Designing a minibinder against (d)CMP kinase

How does a small helical protein grip a surface where a hydrophobic methionine and bare glycine backbone lie among acids and arginines? It must cover the nonpolar parts while finding partners for the charges beside them. That is the problem posed by this site on (d)CMP kinase.

Target sequence: MIITISGLPGSGKTTVGRLVAKKLGLKFYSIGDLRGRMAMERGLTIDQLNEIGVKEEWTDREVDEYQKTLARKEDNFVIESRLGFHFIPDSIKIFLKVNLRTAAERIFKDQRPDEEKKANVEEILESMKKRIESDGKRYRKYYGIDNFMDGSHYDHVIDTTHLEINQVVEKIVNIAEKIRS

Starting binder: NEEDVERIKRRILELLKAIAEVDSDDEMQEFIRKMAKKISKINSKKVLAAYLEAAKKFYRSLRGY

Backbone model:
């Protein structure tokens, strides 16, 4: 059983994916974490890496090969991946939908007190929109995917706008356990 | 100056420790170990400032941002 979890920034997809994997006794992988590591080892932020990726294929190609290798060599895992539906088409494909303003509000409330500058909700929302736009440009350019948020790519679309993390986790666990049965 | 360089290094290493506490994955632990070694060898304040910003953003992303 392979579960791919896609979602917007601020949807909680990484946290949800990790908790789902734990409850199901599955391994957990995160493409978001991989991209974060790729950026940091180069002294770049994730946004800076994504801007490079608009012009240069290698940032996306490394992530693609990682996903393809996992799908060939392993089973019984959850992977957080925006394009997991594309690279692992036999997976249970889940998209975590969220209202962007609600997500920005969640991020605003969760900012650490020791952060040098606290962004307001509008600044967070604008940053999220730019990140989604950058991702969409790369996916269209490199894979011909016009809209990764289109529900037709997925087996299940879960709107997280009015749900807490544990509620989202339980919905996914229930889906997976019905399929196992 | 050397004091500023060491202060920035300490800030980066604290963030790497915080990242390791959020994610105990073997790949993440190995990455953190390699990054700490790399940071220890950097003496440019400008370069370290870039890594500090990268570490802050990476830590935020792991918390669901």

All structures and binding effects here are evaluated by computer, not measured. Each round alters the baseline, the best design so far.

Round 1. Would one anticipate the A54G/Y65R variant to bind less well than the baseline? Prediction: no, comparable binding is anticipated. Removing the methyl group at binder position 54 loses packing against target M40, G43 and L44. At the binder's tail, R65 forms a salt bridge with target D33 and contacts T14 and T15, perhaps compensating. The baseline stays.

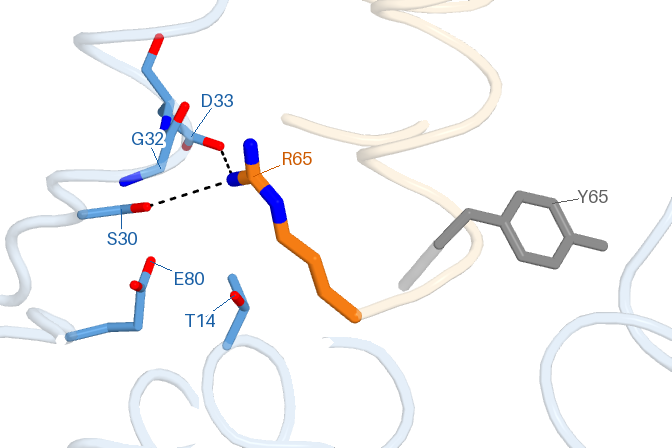
Y65R near target T14 and D33, with the old binder laid onto the new pose; old side chains are gray, new ones orange and target residues blue. Dashes in these pictures mark polar contacts in a single prediction; the description keeps to bonds found in a majority of the models.

Round 2. True or false: relative to the baseline, D26E/K57S would favor binding. Prediction: true. In helix 3, serine keeps the lysine's packing on target T45 and adds a hydrogen bond to the I46 backbone. Position 26 has no lasting contact either way, so the short polar serine is the likelier cause, though it is not tested alone. Both substitutions enter the baseline.

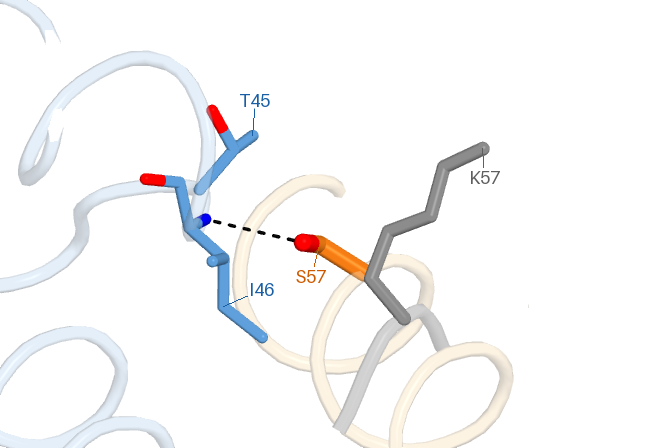
K57S beside target T45 and I46.

Round 3. What is the impact of Y51P/S57D/R60Y on predicted binding strength? Prediction: it decreases. Binder Y51 lies against target M40, R42 and G43 and hydrogen-bonds to the E41 backbone. Proline loses all this and may distort helix 3. D57 keeps the serine's contacts and adds a salt bridge to target R131, while position 60 stays peripheral. The baseline stands.

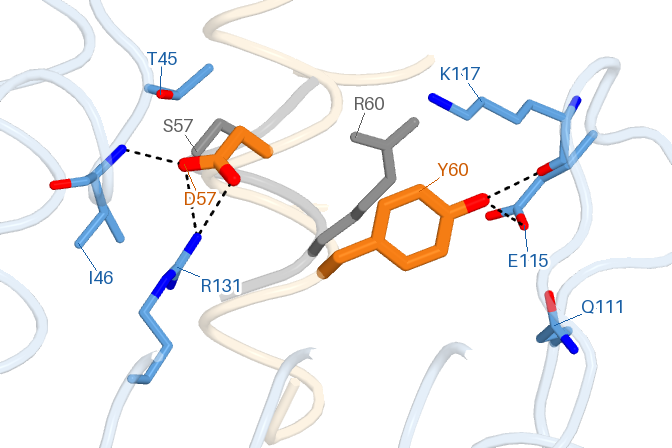
S57D and R60Y with target T45, I46, Q111, E115 and R131.

Round 4. Would one expect S61H/Y65Q to weaken binding? Prediction: no, it stays about the same. Where binder S61 only grazes target I46, histidine packs against G32 and I46 and hydrogen-bonds to D33 and the G32 backbone. Q65, however, gives up the tyrosine's contacts with target I107 and R131. Gain and loss may cancel, and neither substitution is kept.

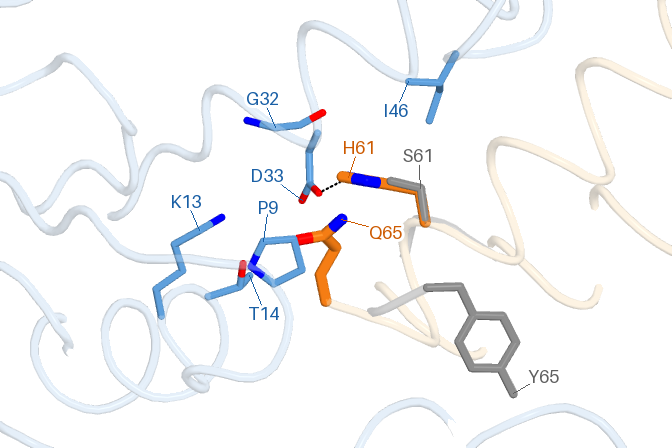
S61H and Y65Q near target T14, G32, D33 and I46, with the old binder laid onto the new pose.

Round 5. True or false: E53S/A55Y/L62Q would favor binding. Prediction: false; it would strongly disfavor it. Binder A55 sits against target M40. Tyrosine still touches that methionine and bonds to its backbone, but binder M35, Y51 and A54 all lose contact with it, suggesting that the ring crowds them out. Positions 53 and 62 have little contact before or after. The baseline is unchanged.

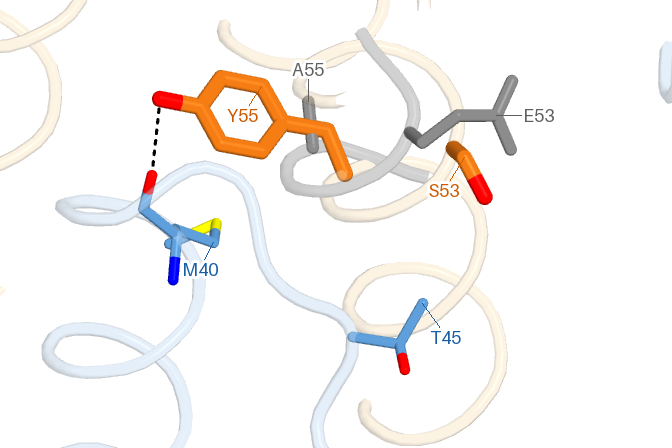
A55Y and E53S beside target M40 and T45.

Round 6. How does S61H/R63K/Y65Q affect predicted binding strength? Prediction: it is essentially unaffected. Binder H61 again reaches target G32, D33 and I46. K63 loses the arginine's salt bridge to E115 and packing on R112, while Q65 trades I107 and R131 for hydrogen bonds with G12 and T14. These exchanges appear to balance, and none is adopted.

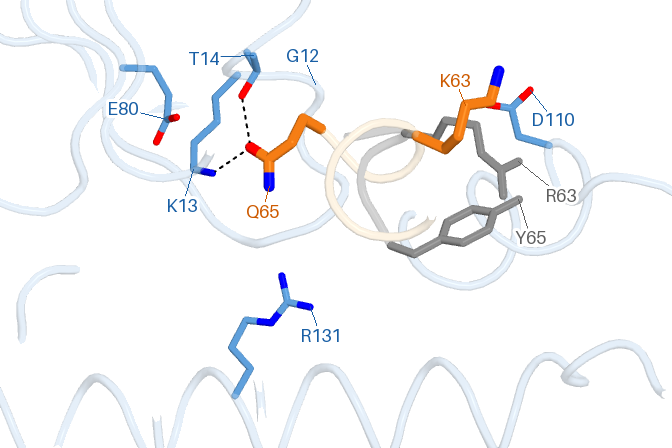
Y65Q and R63K near target G12, T14, D110 and R131, with the old binder laid onto the new pose.

Round 7. Would one anticipate weaker binding from R7E/A50R/S61H? Prediction: no; one would anticipate better binding. Binder R50 hydrogen-bonds to the backbone of target G43, which alanine only brushes. H61 packs on G32 and I46 and bonds to the G32 backbone, this time with Y65 in place. E7, like R7, makes no lasting contact. Exposed glycine backbone plausibly suits these hydrogen-bond donors, but no single substitution can take the credit. All three join the baseline.

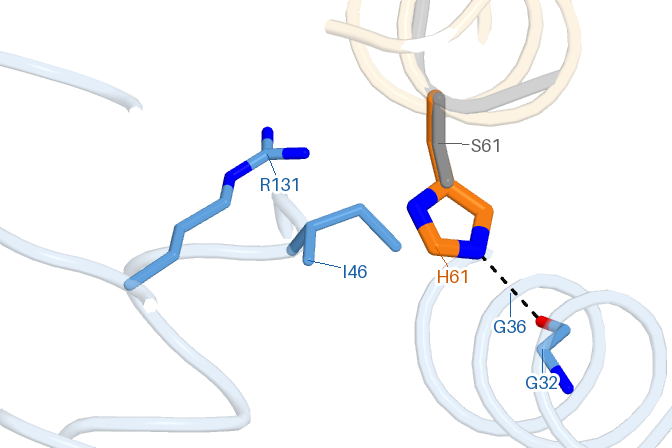
S61H among target G32, G36, I46 and R131.

Round 8. True or false: K38Y/Y51S/Y65N would favor binding. Prediction: false; it would disfavor binding. Binder K38 and Y51 both hydrogen-bond to the backbone of target E41, and neither replacement holds any contact. N65 leaves I107, I124 and R131 for T14 and T15. Since earlier variants tolerate losing Y65, the losses around E41 are the likelier cause. The baseline stays.

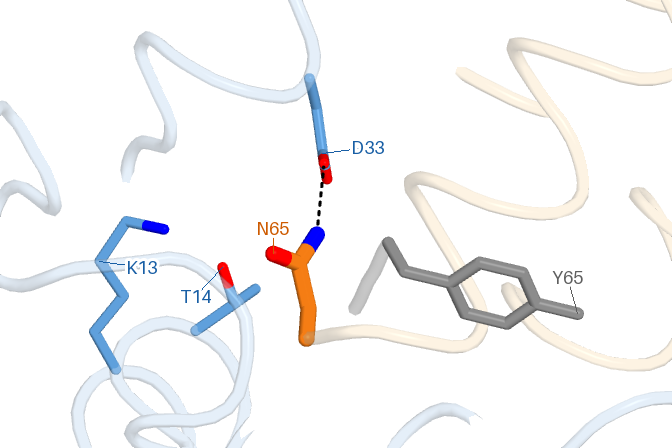
Y65N near target K13, T14 and D33, with the old binder laid onto the new pose.

Round 9. What does M28A/L62K do to predicted binding strength? Prediction: it decreases. In helix 2, M28 packs on target D33 and R37, which alanine no longer reaches. K62 turns the leucine's packing on D33 into a salt bridge, but also brings positive charge near target R18, which may offset that attraction. Neither is kept.

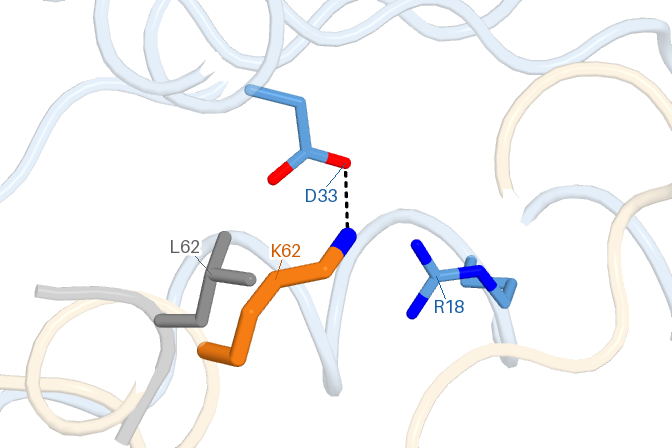
L62K with target R18 and D33.

Round 10. Would one expect D25M/E27D/F58Y to bind less well than the baseline? Prediction: yes, much weaker binding is expected. M25 forfeits the binder loop's salt bridge to target R18. D27 still pairs with R37, and Y58 packs on G36, R37 and M40 as phenylalanine does. Burying its hydroxyl could be costly, but the contacts do not explain so large a drop. The baseline holds.

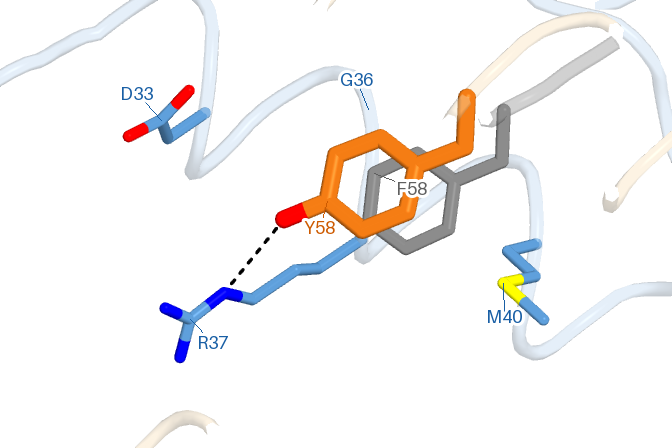
F58Y against target D33, G36, R37 and M40.

Round 11. True or false: R11Q/M28F/R63Q would favor binding. Prediction: false; it would weaken it. The neutral glutamines lose two salt bridges, binder R11 to target E116 and binder R63 to target D110. F28 only skims R37, so a rigid ring seems a poor stand-in for flexible methionine. All three are dropped.

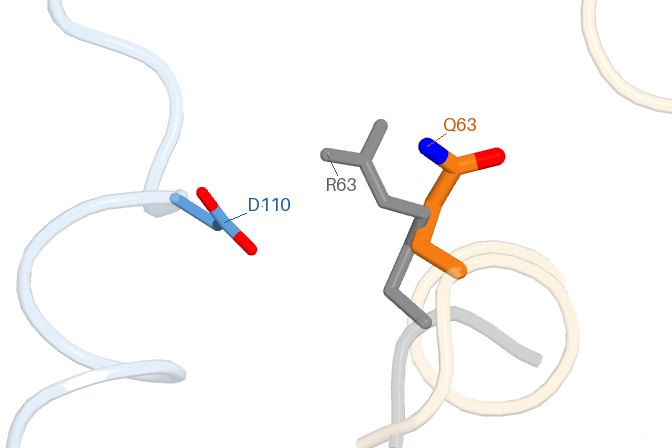
R63Q near target D110.

Round 12. What is the impact of L15F/L16A/K38M on predicted binding strength? Prediction: it falls. Methionine has roughly lysine's reach but lacks its amino group, and the hydrogen bond to the target E41 backbone disappears. The helix 1 positions, 15 and 16, make at most glancing contact, though changing them could disturb the binder's own packing. The baseline stands.

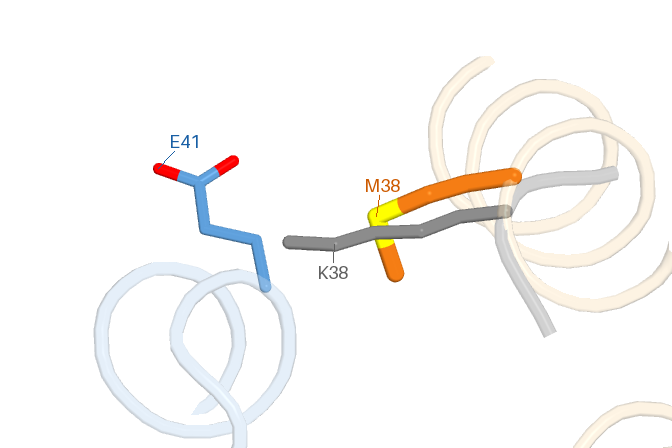
K38M beside target E41.

Round 13. Would one anticipate D25E/E27F to weaken binding? Prediction: yes, weaker binding is anticipated. Binder F27 packs on target R37 but cannot replace the glutamate's salt bridge. E25 keeps its charge yet loses target R18, suggesting that geometry matters alongside charge. Neither is carried forward.

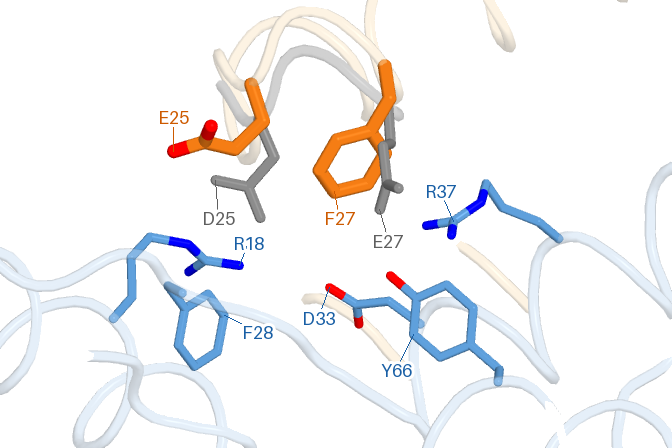
E27F and D25E near target R18, D33, R37 and Y66.

Round 14. True or false: I12Q/F31N would favor binding. Prediction: false; it would disfavor binding. Binder F31 spreads across target R37, M40 and E41, whereas the smaller, polar asparagine reaches only R37. Position 12 has no lasting target contact, so any cost there probably arises within the binder. The baseline is retained.

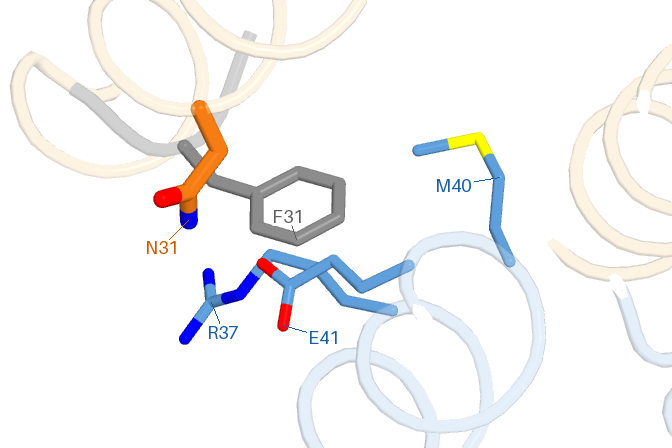
F31N with target R37, M40 and E41.

Round 15. How does E53S/L62F affect predicted binding strength? Prediction: it decreases. Binder L62 packs on target D33, but phenylalanine only grazes it, and the nearby salt bridge from binder D25 to target R18 is lost. Position 53 brushes T45 either way, so a poorly fitting ring is the more visible suspect. Neither is adopted.

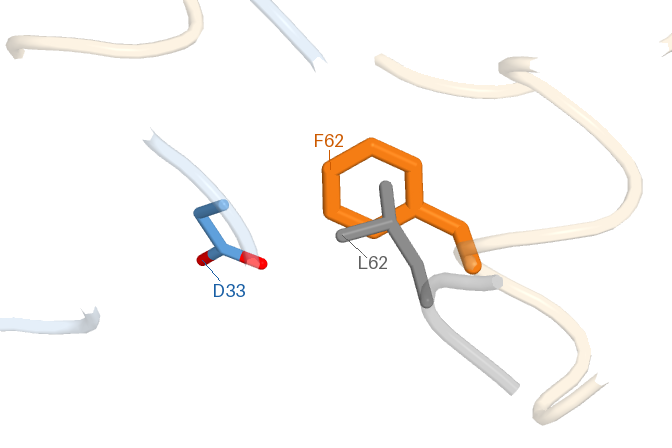
L62F beside target D33.

Round 16. Would one expect E27D/K38I to bind less well than the baseline? Prediction: yes, weaker binding is expected. Isoleucine at binder position 38 cannot supply lysine's hydrogen bond to the target E41 backbone. D27 loses the salt bridge to R37 that it keeps in round 10, so the shorter acid seems a less dependable partner. The baseline stays.

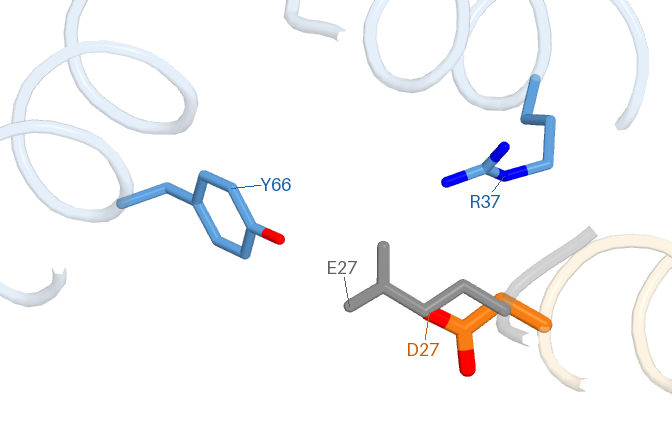
E27D near target R37 and Y66.

The best design overall is that of round 7, carrying R7E/D26E/A50R/K57S/S61H. It is predicted to bind better than the start, with a confidently modelled interface.

Final binder: NEEDVEEIKRRILELLKAIAEVDSDEEMQEFIRKMAKKISKINSKKVLARYLEAAKSFYRHLRGY

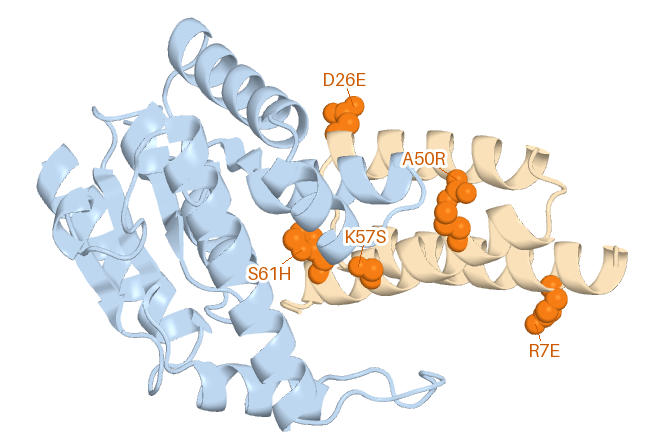
The final complex, with the target pale blue, the binder pale orange and the side chains that differ from the start as orange spheres.

So what does this target want? The predictions favor a nonpolar core over the target helix bearing D33, R37 and M40: binder F31 and F58 as aromatic rings, M28, M35 and L62 as aliphatic chains, and a small A55. Around it they favor hydrogen bonds to target backbone, from K38 and Y51 to E41, R50 to G43, S57 to I46 and H61 to G32. At the rim they favor complementary charges, with binder D23 and D25 facing R18, E27 facing R37, R11 and K56 facing E116, and R63 facing D110. Position 65 appears more forgiving.

Because substitutions always come in groups, the cautions are inferences. The predictions favor avoiding bulk at 55, rings at 28 and 62, polar replacements at 31 and 58, changes to the acids at 25 and 27, and any loss of the hydrogen bonds from 38 and 51.